# A minibinder against a DUF4410 strand

A methionine sits midway along an exposed strand of the target, a DUF4410 domain-containing protein from unclassified Planctomycetota. The starting 74-residue minibinder pairs its own second strand with that backbone and lays a helix over the methionine's side chain. All structures and binding outcomes here are computational estimates, and none has been measured.

Target sequence: MKSLGGPNALDRFTAVGVDSFDPSPMLGAVPSSFAGPVQTAVVKRLIETQMFSSVAKGAPAPGGVLIRGKFVDFDPGGSAFRAVGFGVDPFLTAQIELVDTASNQVLGVAMVTGTIKSAVRTGSAELADGIAKAVKGLVEQHHTKRE

Starting binder: DEDEDEEREALARVMLALLREMRLLPRSDNEALFRSYASRLRRLSKSRFAIYFRRTDDSLTLSFFFANDDDDDD

Co-folded model of the target and the binder:
Amino acid sequence: MKSLGGPNALDRFTAVGVDSFDPSPMLGAVPSSFAGPVQTAVVKRLIETQMFSSVAKGAPAPGGVLIRGKFVDFDPGGSAFRAVGFGVDPFLTAQIELVDTASNQVLGVAMVTGTIKSAVRTGSAELADGIAKAVKGLVEQHHTKRE
Amino acid sequence: DEDEDEEREALARVMLALLREMRLLPRSDNEALFRSYASRLRRLSKSRFAIYFRRTDDSLTLSFFFANDDDDDD
């Protein structure tokens, strides 16, 4: 049987870990202080799913899946000329990998973007939560246990 | 495996390019834009995974999950 990246790909994991996101691909463009809030927000949103018996910062409990990421795109907003229109919503994009830590096999790759629809231009908490909501949705898409 | 790492990064670059275009176009165009990239994404992946995207008001996700690769494809 072919192992698919379908809706059940994460079902076999009861533990998840969330690494600190790497800001280095956006050298000088993304404040390094965004990594902590993103990690914290992702952990919080994963706990809310109730799909895992443990959710950790950094390495998961043994046999768990690791979510690791790096920031690959960012706009603090307020500079409208290139976006055509009237103010650009701020956004932050991360490249995500999901890793089976028992085998060190990469299970999947994702690009996730969080955006701010409010007047807050550079709010790290709102961008972090946008990323975290995207990661929560990604996990829910690939895990059948829901509460 | 160094070859698989390079394939993942090449795939990631195409995913980022697609996601950047999705943000520049109306939401109604996102599905068609995704489909226009689909064959390129499948070739880069050698059809080893499922491709998903999801859009909400404050987030956009494009994801690939890898299947185990062997000779039992139909």

Every swap is in the binder. Each candidate is compared with the parent sequence, the best design so far.

## The pairing strand and nearby loops

Asp57 to Tyr changes a loop residue that only grazes target Thr115 and Lys117. Is this candidate predicted to bind more tightly than the parent sequence?

Result: No, far less tightly. No reliable pose emerges. Such faint contacts do not explain this, though the loop may need a small or acidic residue.

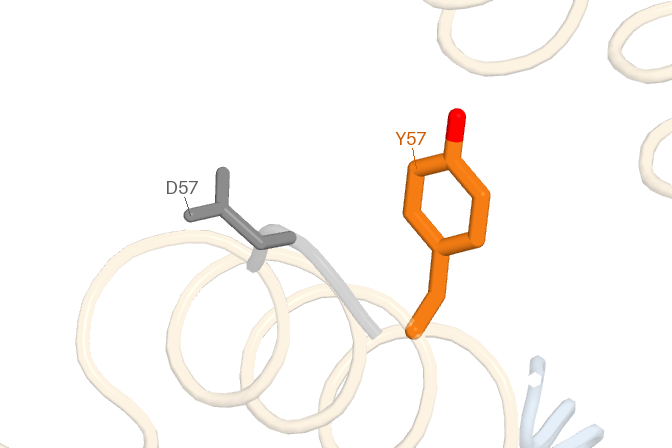
Asp57 to Tyr laid onto the parent's pose, old side chain gray and new orange, with no target residue (blue in other close-ups) near enough to draw. Only one of the repeated predictions is pictured each time, with dashes for its possible hydrogen bonds; the description keeps to bonds found in a majority of the models.

Thr61 to Val and Leu62 to Val lie in the pairing strand. Thr61 rests on target Val112, and Leu62 makes a backbone hydrogen bond with target Met111. Is predicted binding tightened or loosened?

Result: Tightened, by the look of it. Both contacts persist, although binder Phe65 loses target Leu10. Valine favors strands and offers Val112 a nonpolar neighbor, so either swap could help. Both carry forward.

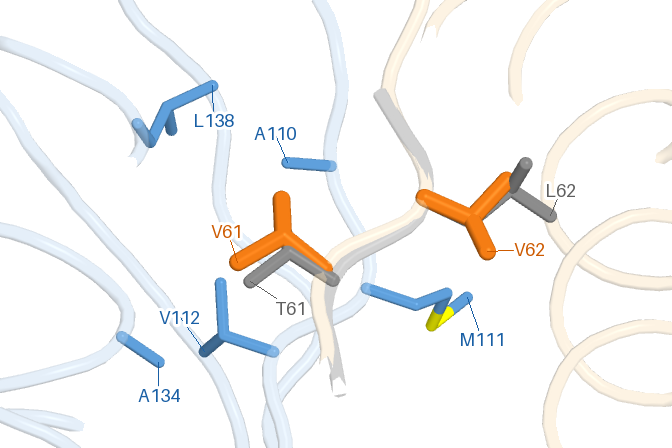
Thr61 to Val and Leu62 to Val, with target Met111, Val112, Ala134 and Leu138.

Arg48 to Tyr alters a loop residue with no lasting target contact, while Val62 to Trp alters the backbone partner of target Met111. Does the modelled binder become less sticky?

Result: Yes, much less sticky. It has no dependable pose. Tryptophan may crowd the strand, but the loop swap could also be responsible.

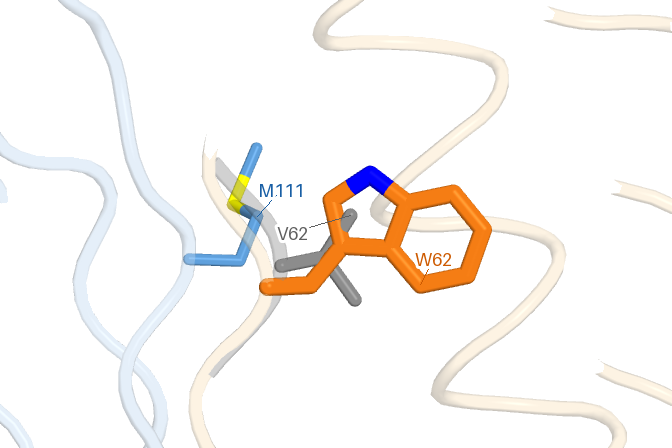
Val62 to Trp, with target Met111.

Phe64 to Ser replaces a strand residue that lies against target Val109 and bonds to its backbone. With it comes Asp73 to Gln, in the binder's tail, which has no steady contact there. Is tighter binding predicted?

Result: No, about as tight. Ser64 keeps only the backbone bond, while binder Phe65 and Phe66 gain packing with target Leu10 and Leu107, respectively, perhaps compensating. The parent sequence stays.

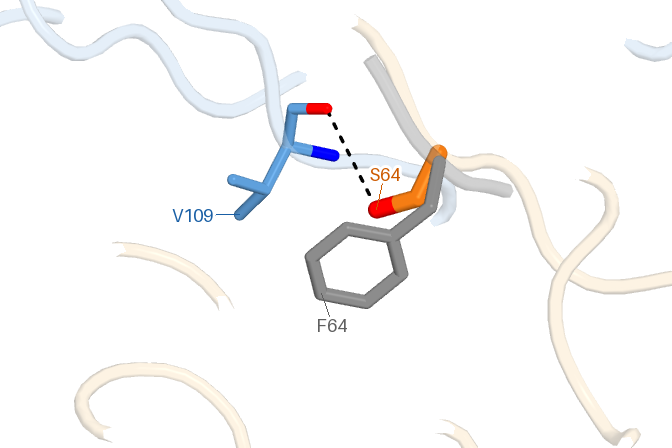
Phe64 to Ser, with target Val109.

Phe64 to Tyr adds a hydroxyl to that same ring against target Val109. Is computed binding tightened or loosened?

Result: Tightened, it appears. The packing and backbone bond are unchanged, so the contacts leave the gain unexplained. Tyr64 joins the parent sequence.

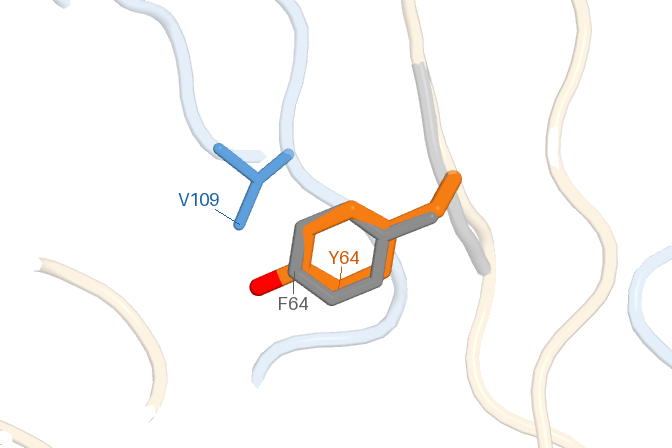
Phe64 to Tyr, with target Val109.

## The helix and the flanks of the sheet

Leu19 to Val shortens a helix residue touching target Met111 and Thr113. Is the binder predicted to become less sticky?

Result: No, stickier. Val19 keeps Met111 and gives up Thr113. A compact side chain may let the helix settle more comfortably over the methionine. Val19 is kept.

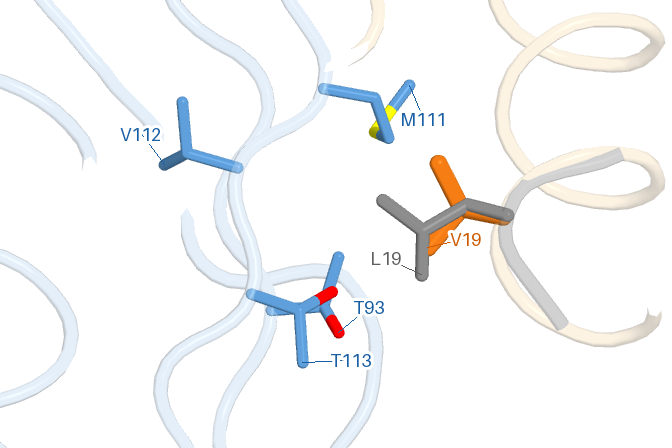
Leu19 to Val, with target Thr93, Met111, Val112 and Thr113.

Tyr52 to Phe changes a first-strand residue against target Gln141 and His142. Leu60 to Thr changes the pairing-strand residue whose backbone bonds to target Thr113. Is this candidate expected to bind more tightly?

Result: No, far less tightly. Phe52 touches target Leu138 and Gln141, and Thr60 retains the backbone bond. The binder's helix loses target Gln95, and its Arg54 loses a hydrogen bond to target Gly137. The whole binder may have shifted, through either swap.

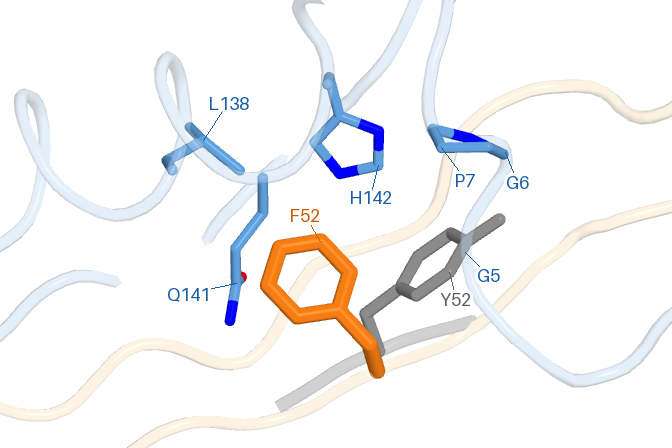
Tyr52 to Phe, with target Pro7, Leu138, Gln141 and His142.

Asp58 to Thr replaces a loop residue with a backbone bond to target Thr115 and a salt bridge to target Lys133. Phe66 to Met replaces a strand residue touching target Val106 and bonded to target Leu107's backbone. Is predicted binding tightened or loosened?

Result: Loosened, seemingly. The backbone bonds survive and Met66 adds another to target Gly5, but the salt bridge and Val106 packing disappear, along with some helix contacts. Either swap could account for the decline.

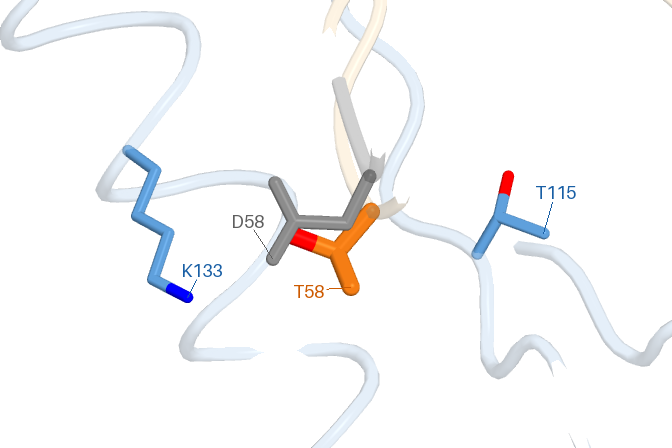
Asp58 to Thr, with target Thr115 and Lys133.

Leu60 to Thr now comes alone, at the backbone partner of target Thr113. Does the modelled binder become less sticky?

Result: Yes, less sticky. Thr60 loses the bond and merely brushes target Thr113 and Ala134. A smaller, polar side chain may support the strand poorly. The drop is milder than when combined with Tyr52 to Phe, suggesting that swap added harm.

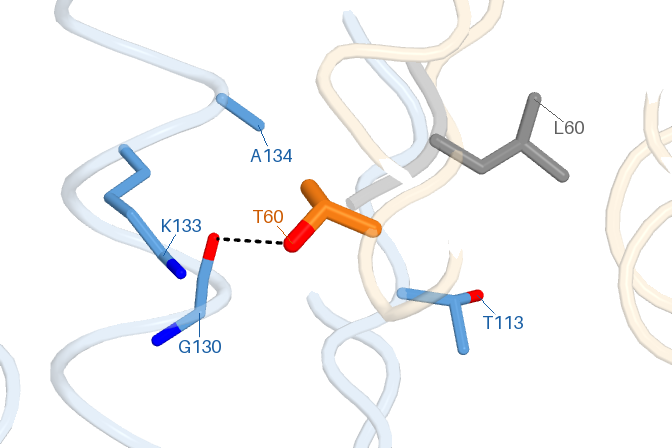
Leu60 to Thr, with target Thr113, Lys133 and Ala134.

Ala10 to Arg changes a helix position without steady target contact, and Ser59 to Thr changes a strand residue resting on target Ala134. Is tighter binding predicted?

Result: Yes, tighter. Thr59 reaches target Lys133 as well as Ala134, Arg10 stays clear of the target, and binder Tyr52 loses target Gln141. Threonine's extra methyl and preference for strands may help, though neither swap is tested alone. Both carry forward.

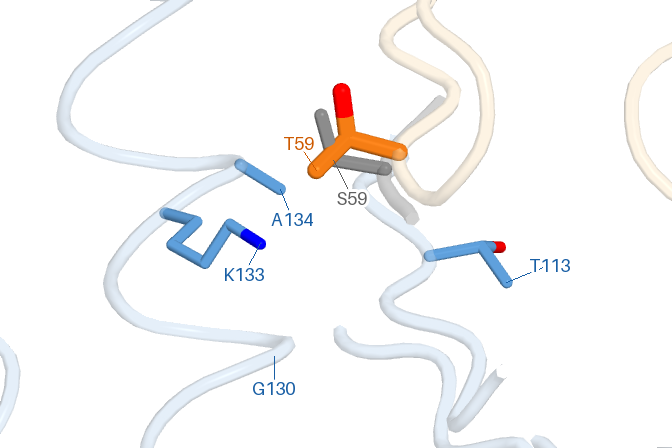
Ser59 to Thr, with target Thr113, Gly130, Lys133 and Ala134.

## The pocket and the ends of the pairing strand

Phe65 to Met replaces a strand residue nestled among target Gly5, Ala9, Leu10, Leu98, Leu107, Gly108 and His142. Is computed binding tightened or loosened?

Result: Loosened, by the look of it. Met65 keeps only Leu98, Leu107 and His142. A slender, flexible chain probably fills this largely nonpolar pocket less well than a broad ring.

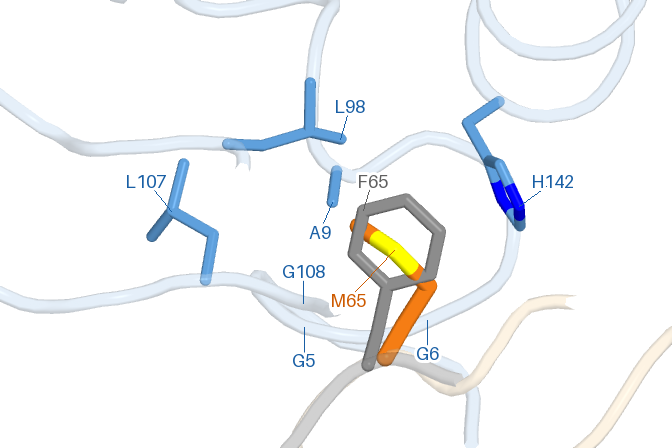
Phe65 to Met, with target Gly5, Ala9, Leu98, Leu107, Gly108 and His142.

Leu60 to Ile moves the side-chain branch on the residue bonded to target Thr113. Is the binder predicted to become less sticky?

Result: No, about equally sticky. The backbone bond holds. Isoleucine branches like threonine, so threonine's problem is more likely size or polarity. The parent sequence keeps Leu60.

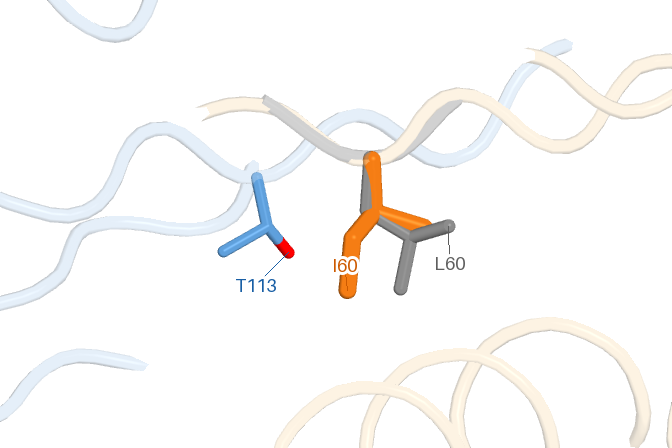
Leu60 to Ile, with target Thr113.

Leu60 to Ile, opposite target Thr113, is now joined by Asn68 to Asp, at a loop position that skims target Ser3. Is this candidate expected to bind more tightly?

Result: No, about as tightly. Ile60 keeps its bond, Asp68 has no lasting contact, and binder Phe65 picks up target Leu138. The touch on Ser3 seems dispensable. Neither swap is kept.

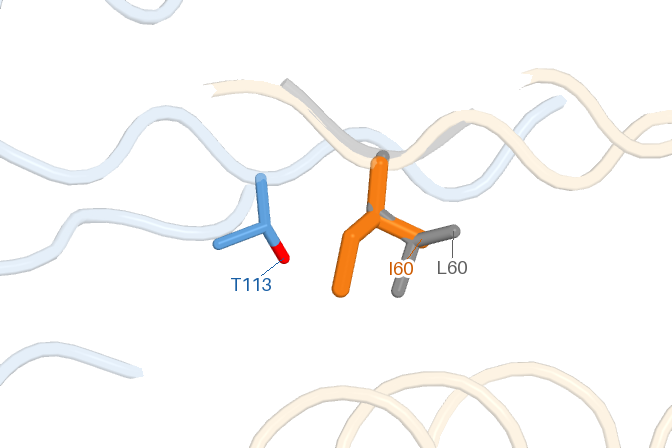
Leu60 to Ile, with target Thr113, in the candidate also carrying Asp68.

Asp58 to Thr is tried by itself, replacing the loop residue that pairs with target Thr115 and Lys133. Is predicted binding tightened or loosened?

Result: Loosened, it seems. The backbone bond to Thr115 remains, but neutral threonine cannot form the salt bridge to Lys133. With the swap isolated, the missing charge is the likely cause.

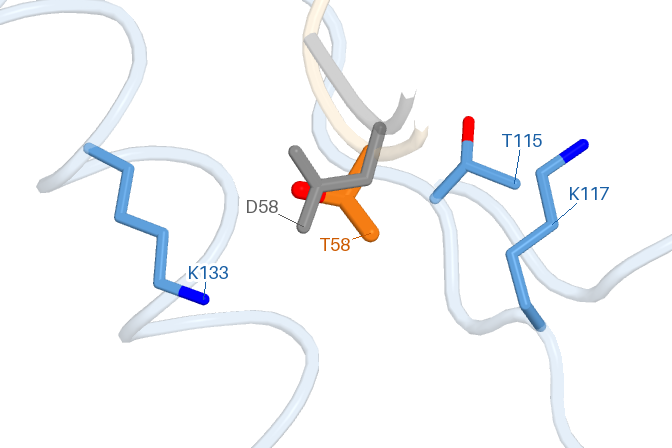
Asp58 to Thr, with target Thr115, Lys117 and Lys133.

Arg54 to Leu replaces a first-strand residue that touches target Gly137 and forms a salt bridge with target Glu140. It comes with Phe65 to Met in the pocket. Does the modelled binder become less sticky?

Result: Yes, less sticky. Leu54 keeps Gly137 but loses the bridge, and Met65 again contacts only part of the pocket. Since Met65 alone already lowers the prediction, the arginine's contribution remains unclear.

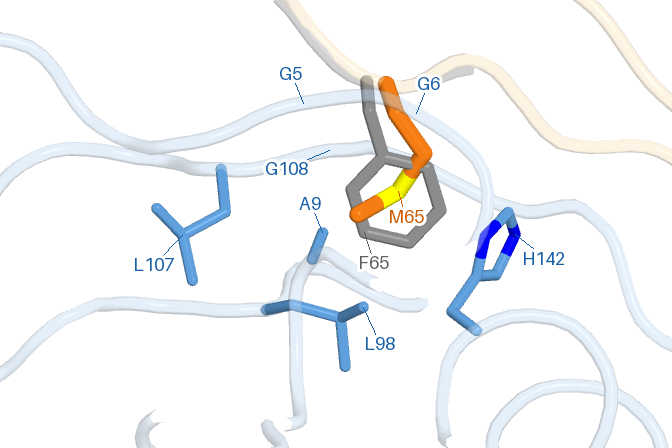
Phe65 to Met, with target Gly5, Ala9, Leu98, Leu107 and His142, in the candidate also carrying Leu54.

Leu60 to Ala trims the backbone partner of target Thr113 to a methyl group. Is tighter binding predicted?

Result: No, looser. The bond survives, but in the binder's helix Arg8 loses target Val106 and Glu9 loses target Gln95. Together with threonine and isoleucine, this suggests that nonpolar bulk here steadies the binder.

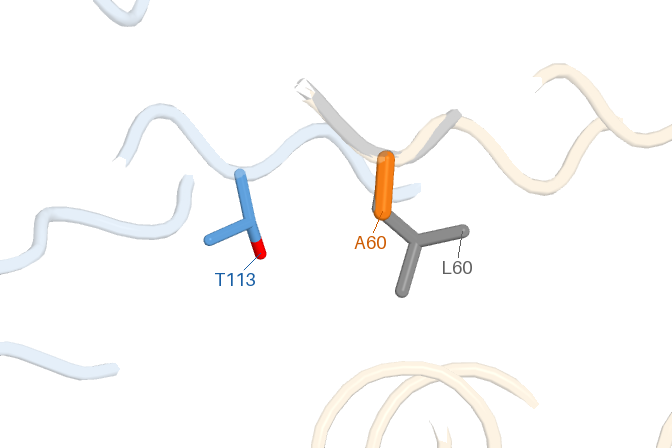
Leu60 to Ala, with target Thr113.

Phe53 to Ser changes a first-strand residue whose backbone hydrogen-bonds to target Gln141. Is computed binding tightened or loosened?

Result: Loosened, apparently. The bond persists, so the contacts give no explanation. The ring may support the binder's own fold.

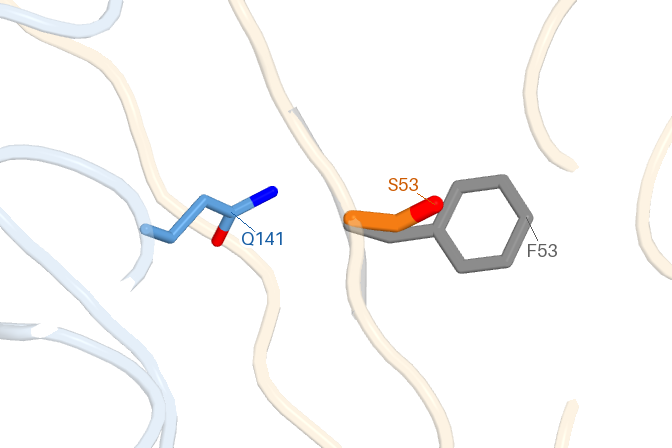
Phe53 to Ser, with target Gln141.

## The whole interface

The best design carries Ala10 to Arg, Leu19 to Val, Ser59 to Thr, Thr61 to Val, Leu62 to Val and Phe64 to Tyr. Its modelled interface is confident, and it is predicted to bind far better than the starting binder.

Final binder: DEDEDEERERLARVMLALVREMRLLPRSDNEALFRSYASRLRRLSKSRFAIYFRRTDDTLVVSYFFANDDDDDD

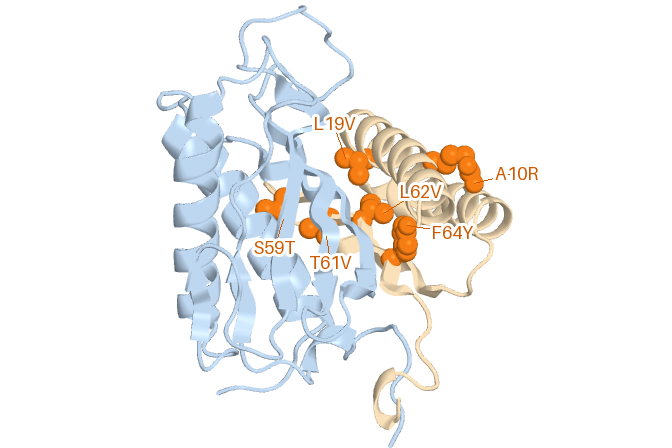
The final complex, target pale blue and binder pale orange, with side chains that differ from the start as orange spheres.

The predictions favor a binder whose positions 58, 60, 62, 64 and 66 pair with the backbone of target Thr115, Thr113, Met111, Val109 and Leu107. Along this stretch they favor an acid at 58 for target Lys133, a bulky aliphatic residue at 60, tyrosine at 64 and phenylalanine in the pocket at 65. Thr59, Val61 and Val62 also appear suitable, though each arrives in a double swap.

In the binder's helix, nonpolar Met15, Leu16 and the favored Val19 cover target Met111. Binder Arg8, Glu9 and Arg20 form untested salt bridges with target Glu97, Lys70 and Asp73.

The predictions argue against tyrosine at 57, serine at 53, a neutral threonine at 58, a small residue at 60 and methionine at 65. Tryptophan at 62 and phenylalanine at 52 are suspect too, but only on the evidence of paired swaps.